Designing a minibinder against a Chryseobacterium protein

The target is a carboxypeptidase regulatory-like domain-containing protein from Chryseobacterium, possibly a single domain of it. Its site consists mainly of strand and loop residues between positions 88 and 105, with a small helical patch nearby.

The target sequence is: MISFQKVLLLSFFFFCGLSMAQVQGSINYNVHIKDAKGRLIKDAQVEVFTRNVSWIKGGNGDFMLVFDSVEAPIAVSIAYKAKGYKTQNYNYESVPNSILELNIILEKGEDDKAEQKKLEILRATNGKYDKE

The starting binder, 84 residues long, is: DDEDLKKLKKEAPPILALVIRILRPIQQNKGKGFQEVKLIFILEIEGILVQVDVSLEPDGKAKVRMFLVSNPDKPIDIEFTMKN

All structures and binding effects here are computed, not measured, and may be mistaken.

At the start, the binder's first strand pairs backbone to backbone with target I99, E101, N103 and I105, while its first helix lies against target Y90, Y92, E93 and V95. Every substitution is in the binder, and each trial is built on and compared with the best design so far, the incumbent.

We begin with I15->M and K32->Q, which leave predicted affinity about the same. In the helix, I15 only grazes target M20, and methionine finds no lasting contact. In the following loop, glutamine keeps the backbone hydrogen bond to target Q88 and removes a positive charge near target K118. Easing that repulsion brings no visible benefit in this pair, and the starting design stays.

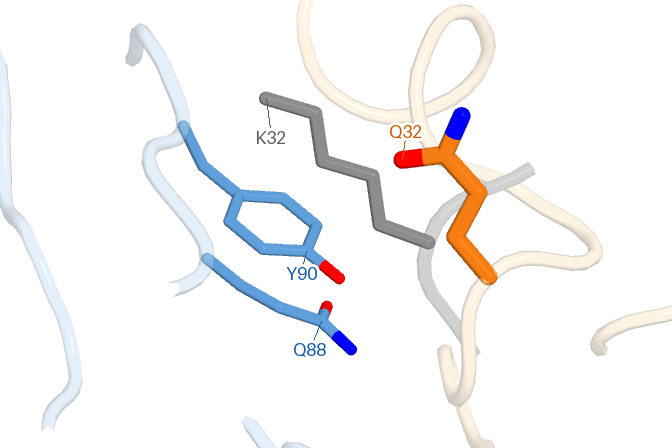
K32->Q near target Q88 and Y90, with the old side chain gray, the new one orange and target residues blue. These views use one predicted model apiece and draw its polar contacts as dashes; the text follows the consensus of the predictions, so the two can differ.

Trial 2 makes E36->Y, and predicted affinity is essentially unchanged. Both residues hydrogen-bond to target N103 through the backbone. That bond needs no particular side chain, which probably explains why an aromatic ring can replace an acid.

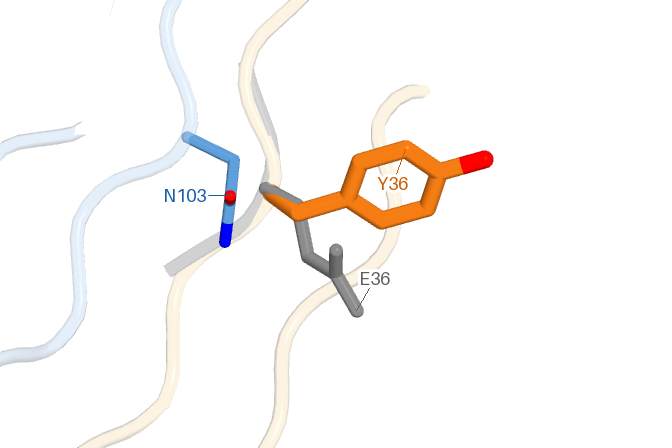
E36->Y beside target N103.

With P14->A and N29->S, predicted affinity is much higher. Both sit in the helix. P14 only brushes target M20, and alanine has no stable contact. S29 rests on target Y90, as asparagine did, and adds a hydrogen bond to the backbone of target N91. The pose shifts: binder P25 settles on target N91, binder K32 loses its bond to target Q88 and moves away from target K118, and binder E44 loses its backbone bond to target A21. A smaller residue at 29 and a more helix-friendly one at 14 may both help seat the helix, but we cannot divide the credit. This becomes the incumbent.

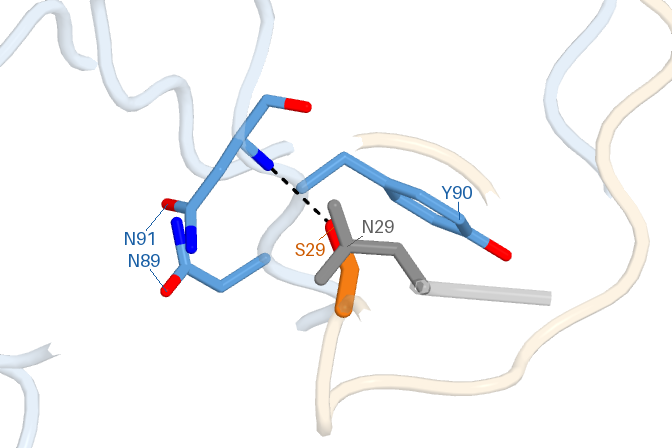
N29->S with target N89, Y90 and N91.

Next come K38->E and E44->M, both in the strand, and predicted affinity is far lower. Beforehand, K38 pairs with the backbone of target E101, and E44 has no lasting contact. Afterwards the binder cannot be placed reliably, so there are no new contacts to read. An acid next to target E101 could be repelled, though methionine may share the blame.

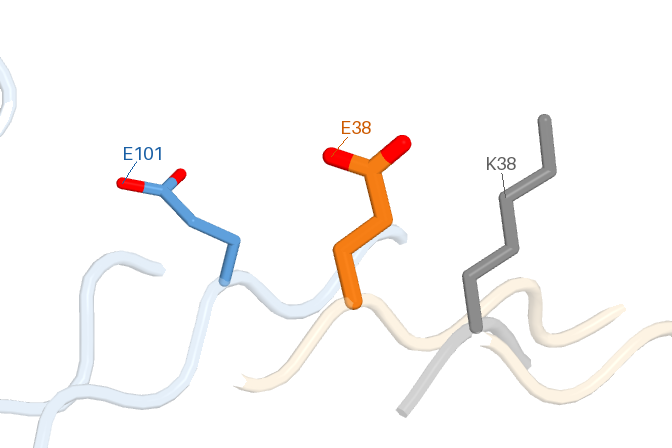
K38->E and target E101.

Trial 5, K32->R with E44->Y, gives lower predicted affinity. Arginine turns a glancing contact with target Q88 into a backbone hydrogen bond, and tyrosine just reaches target A21. These small additions do not explain the loss.

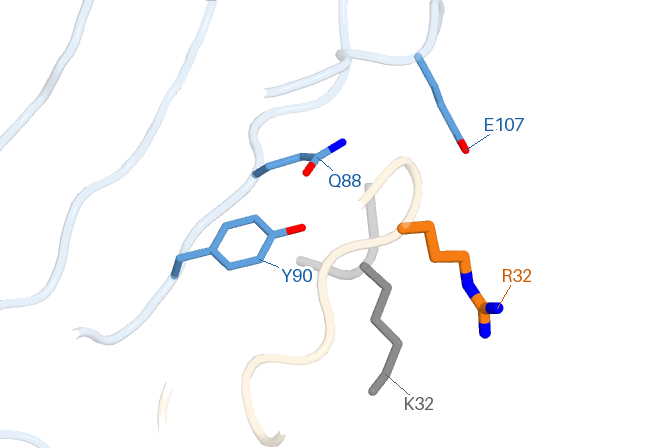
K32->R with target Q88, Y90 and E107.

For L39->I alone, predicted affinity is higher. Both side chains pack from the strand against target L100, and binder I26 now also meets target Y90. Isoleucine branches at its beta carbon and favors strand geometry, so it may steady the paired strand while keeping the hydrophobic contact. The incumbent now carries A14, S29 and I39.

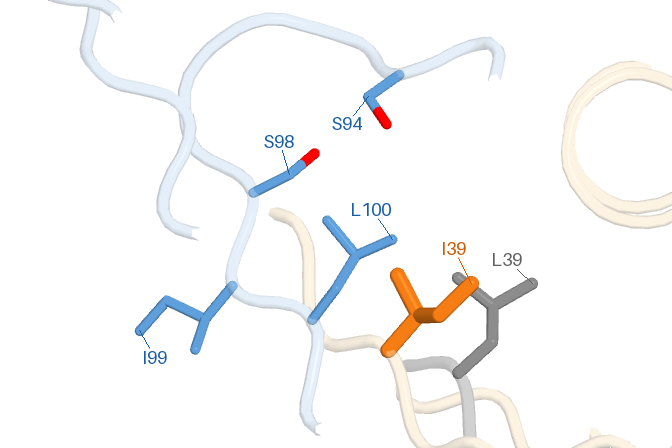
L39->I with target S94, S98, I99 and L100.

Trial 7 makes L43->F further along the strand, and predicted affinity comes out much lower. Neither residue holds a contact with the target. Yet the pose moves, binder L18 leaves target V95, and the salt bridge from binder R21 to target E93 breaks. The bulky ring may act indirectly, disturbing how the helix sits against the strand.

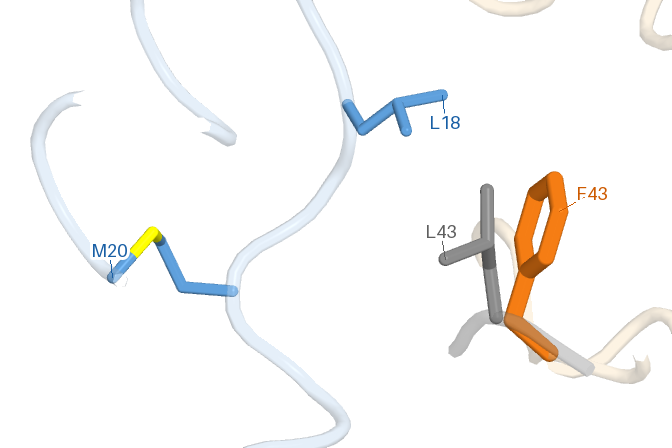
L43->F near target L18 and M20.

At the same position, L43->V leaves predicted affinity about level. Valine makes no stable target contact either. Together the two trials suggest that this position can shrink but has little room for a ring. The incumbent keeps leucine.

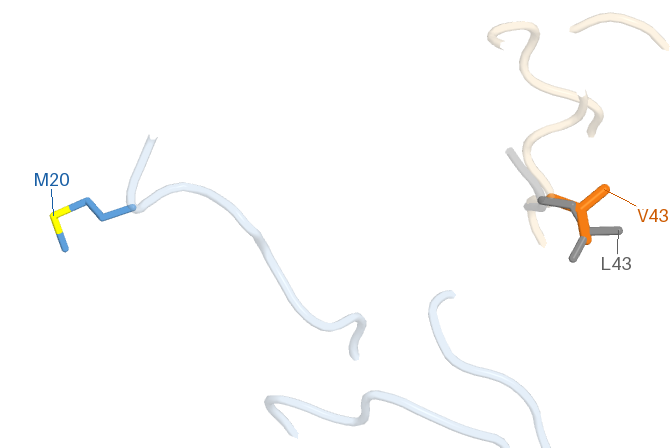
L43->V near target M20.

In trial 9, R21->N, predicted affinity is lower. From the helix, arginine lies against target E93 and forms a salt bridge with it, whereas the short, neutral asparagine only grazes target E93 and F15. Binder L18 also loses target V95, and a new contact between binder I15 and target M20 does not compensate. Arginine's reach and charge both seem useful here.

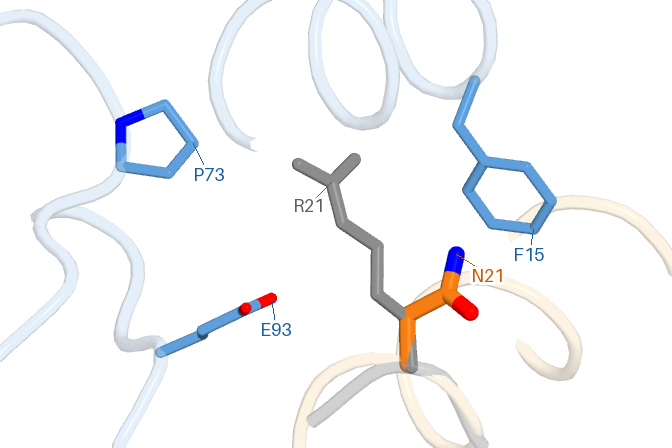
R21->N with target F15, P73 and E93.

One helical turn along, P25->R yields lower predicted affinity. Arginine keeps proline's packing on target N91 and Y92, extends it to target E93, and forms a salt bridge with target D130. Binder K30 also reaches target E132, but binder I22 comes off target V95. Exposed charged contacts may be poor payment for that hydrophobic packing.

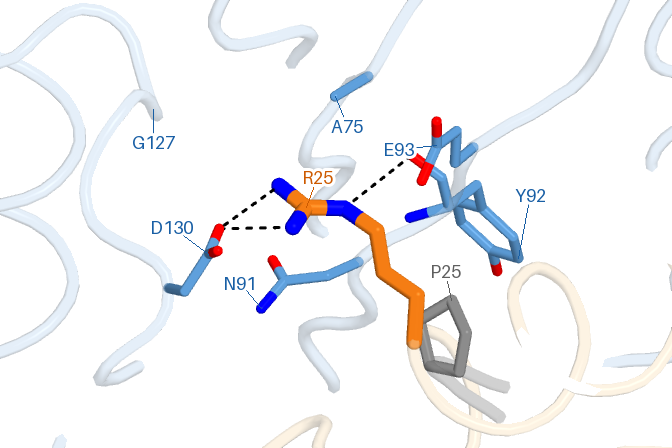
P25->R with target N91, Y92, E93 and D130.

Trial 11 combines K38->E with E46->N, and predicted affinity is far lower. Position 46, in a loop, has no persistent target contact either way, and E38 keeps the backbone bond to target E101. Both designs containing E38 have now fared badly, which points toward repulsion from target E101, although the substitution is never tested alone.

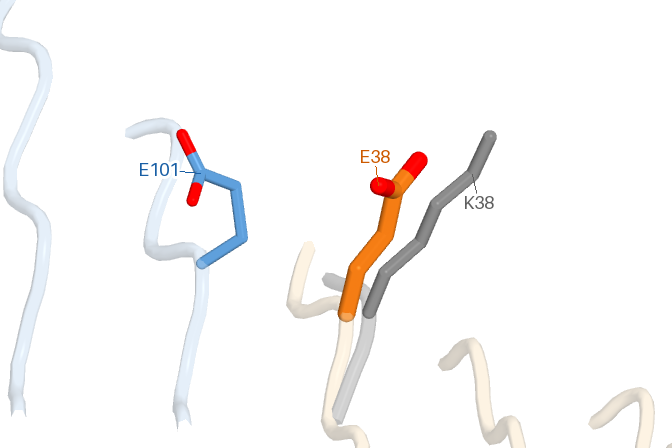
K38->E beside target E101.

When we make S29->N and F34->H, predicted affinity is much lower. N29 keeps both the packing on target Y90 and the bond to the backbone of target N91, so that bond is not unique to serine. At the start of the strand, F34 rests on target Y90; histidine does too, adding packing on target Y92 and I104 and a hydrogen bond to Y92. The helix, however, loses contacts: binder L18 with target V95, binder P25 with target N91, and binder I26 with target Y90. Either substitution might be unseating it.

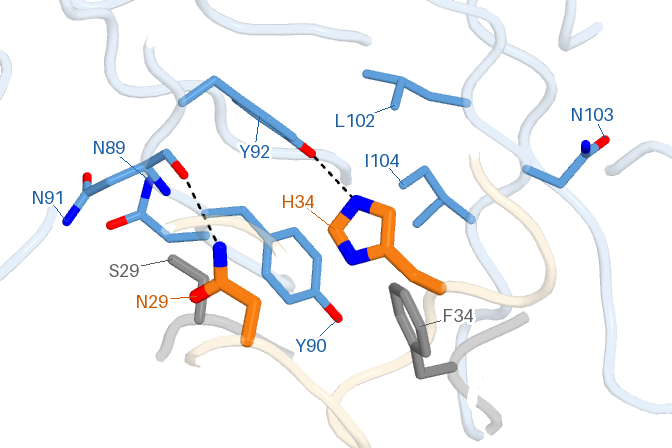
F34->H and S29->N with target Y90, N91, Y92 and I104.

Trial 13 brings F34->K and I40->T, with little change in predicted affinity. K34 gives up the packing on target Y90 but bonds to the backbone of target I105, and binder Q35 gains contact with target Y92. T40 preserves the backbone bond to target I99. Neither original side chain appears essential, but the incumbent stands.

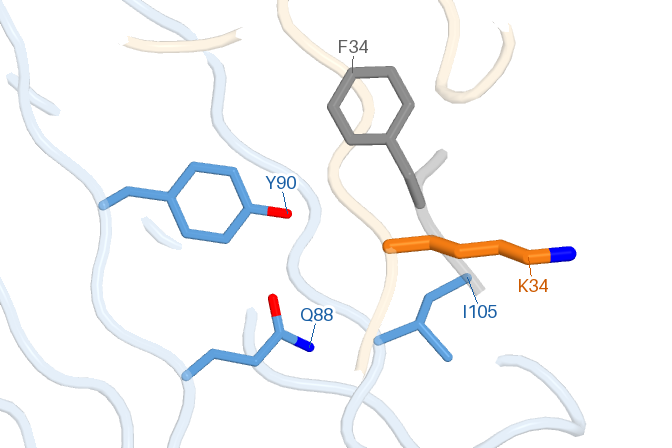
F34->K with target Q88, Y90 and I105.

For E11->D with F41->Y, predicted affinity is far lower. Helix position 11 has no regular target contact before or after. In the strand, F41 packs on target V95 and S98, while tyrosine meets target S98 and L100 in a shifted pose. Binder L18 and I22 lose target V95 as well. The added hydroxyl may fit this hydrophobic cluster poorly, though aspartate could also weaken the helix.

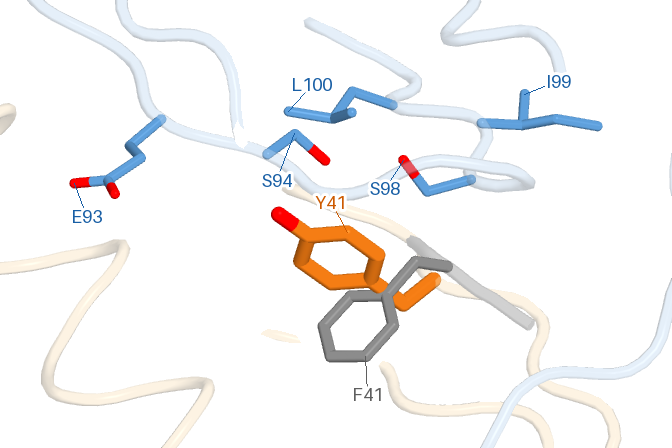
F41->Y with target S94, S98 and L100.

Trial 15 is G31->I, for which predicted affinity is much lower. This loop glycine lightly touches target Y90; isoleucine makes no sustained contact, and the pose shifts. Glycine permits backbone angles that a branched residue resists, so the turn from helix to strand probably depends on it.

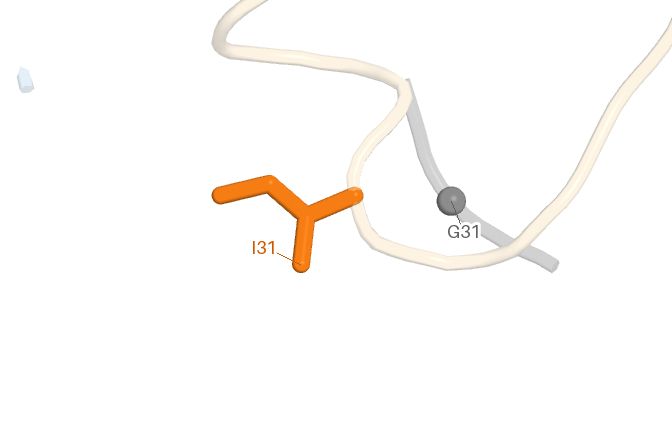
G31->I, with no target residue close enough to be drawn.

With F41->V, predicted affinity holds roughly steady. Valine only skims target V95, N97 and S98, where phenylalanine packed on V95 and S98. The ring therefore seems dispensable, and a smaller nonpolar residue is tolerated. F41 stays in the incumbent.

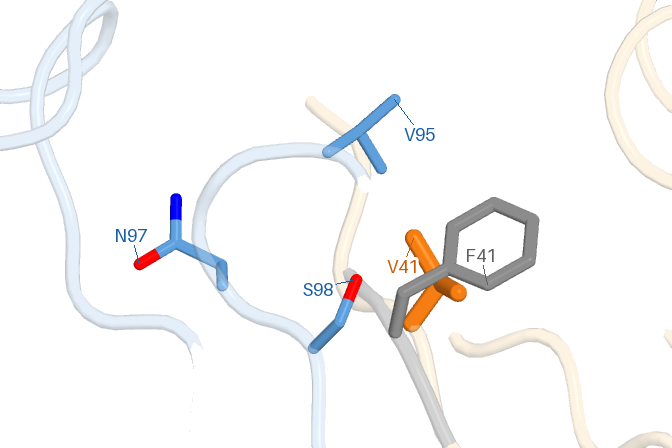
F41->V with target V95, N97 and S98.

Trial 17 pairs I40->T with E44->N, and predicted affinity is much the same. Threonine keeps the backbone bond to target I99 and also packs against it. Asparagine trades a faint contact with target M20 for packing on target V23. Threonine, beta-branched like isoleucine, again seems acceptable in the strand, but neither substitution is kept.

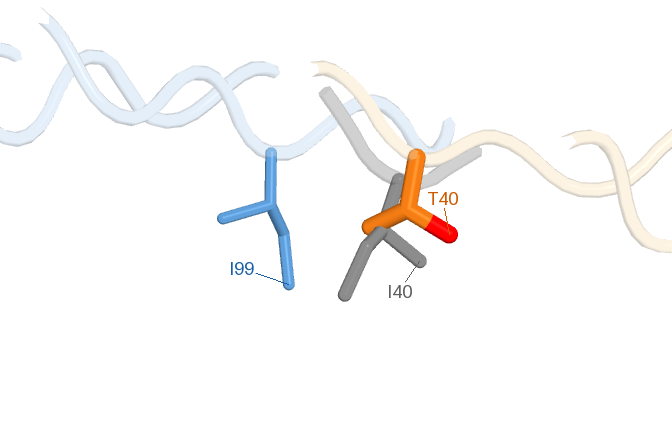
I40->T beside target I99.

With I22->Q and Q35->I, predicted affinity is higher. In the helix, glutamine still packs on target V95. In the strand, Q35 lay on target I105, whereas isoleucine nestles against target Y90, Y92 and I104. Binder F34 gains backbone hydrogen bonds to target Q88 and Y90, and binder E36 gains a hydrogen bond to target N103, while binder I26 loses target Y90. A nonpolar, strand-favoring residue in that aromatic patch is a plausible cause, but it is not isolated. Both substitutions enter the incumbent.

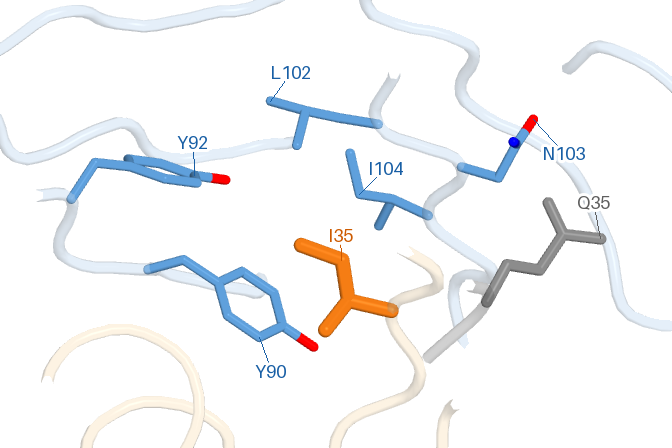
Q35->I with target Y90, Y92 and I104.

Trial 19 makes I39->F, and predicted affinity is lower. The ring still packs on target L100, but the pose shifts. Binder G33 gains a backbone bond to target Y90 and binder I40 packs on target I99, while binder L18 loses target V95, binder K30 loses target Y90, and binder F34 loses its bond to target Q88. With isoleucine ahead of both leucine and phenylalanine, shape seems to matter more than hydrophobic bulk.

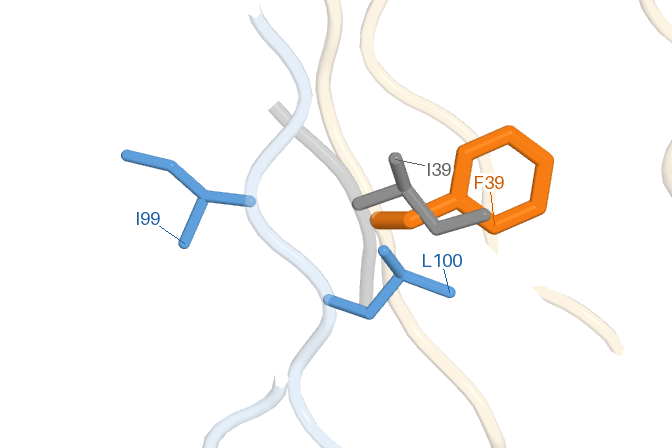
I39->F with target I99 and L100.

The best design overall is thus the one from trial 18, carrying P14->A, I22->Q, N29->S, Q35->I and L39->I. Its modelled interface is confident, and its predicted affinity is much higher than that of the start.

Its sequence is: DDEDLKKLKKEAPAILALVIRQLRPIQQSKGKGFIEVKIIFILEIEGILVQVDVSLEPDGKAKVRMFLVSNPDKPIDIEFTMKN

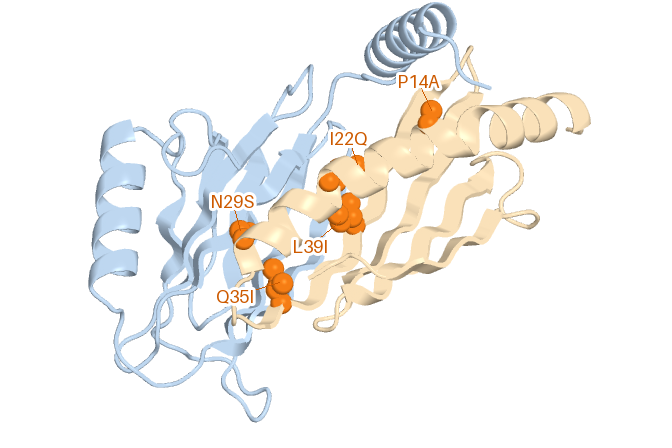
The whole final complex, with the target pale blue, the binder pale orange and side chains that differ from the start as orange spheres.

So what does this target want? The predictions favor a binder strand whose positions 34, 36, 38, 40 and 42 pair with the backbone of target I105, N103, E101, I99 and N97. Side chains can vary at binder 34, 36 and 40, while 38, opposite target E101, is safest as lysine. The intervening positions favor nonpolar residues: I35 against target Y90, Y92 and I104, V37 against target L102, I39 against target L100, and phenylalanine or valine at 41 near target V95.

In the helix, the predictions favor binder L18 and residue 22 covering target V95, R21 bridging to target E93, and compact P25 and S29 by target N91, followed by glycine at 31 in the turn. They argue against phenylalanine at binder 39 or 43 and, less certainly, an acid at 38 or tyrosine at 41. Above all, they disfavor changes that lift the helix off target V95, even when new contacts appear elsewhere.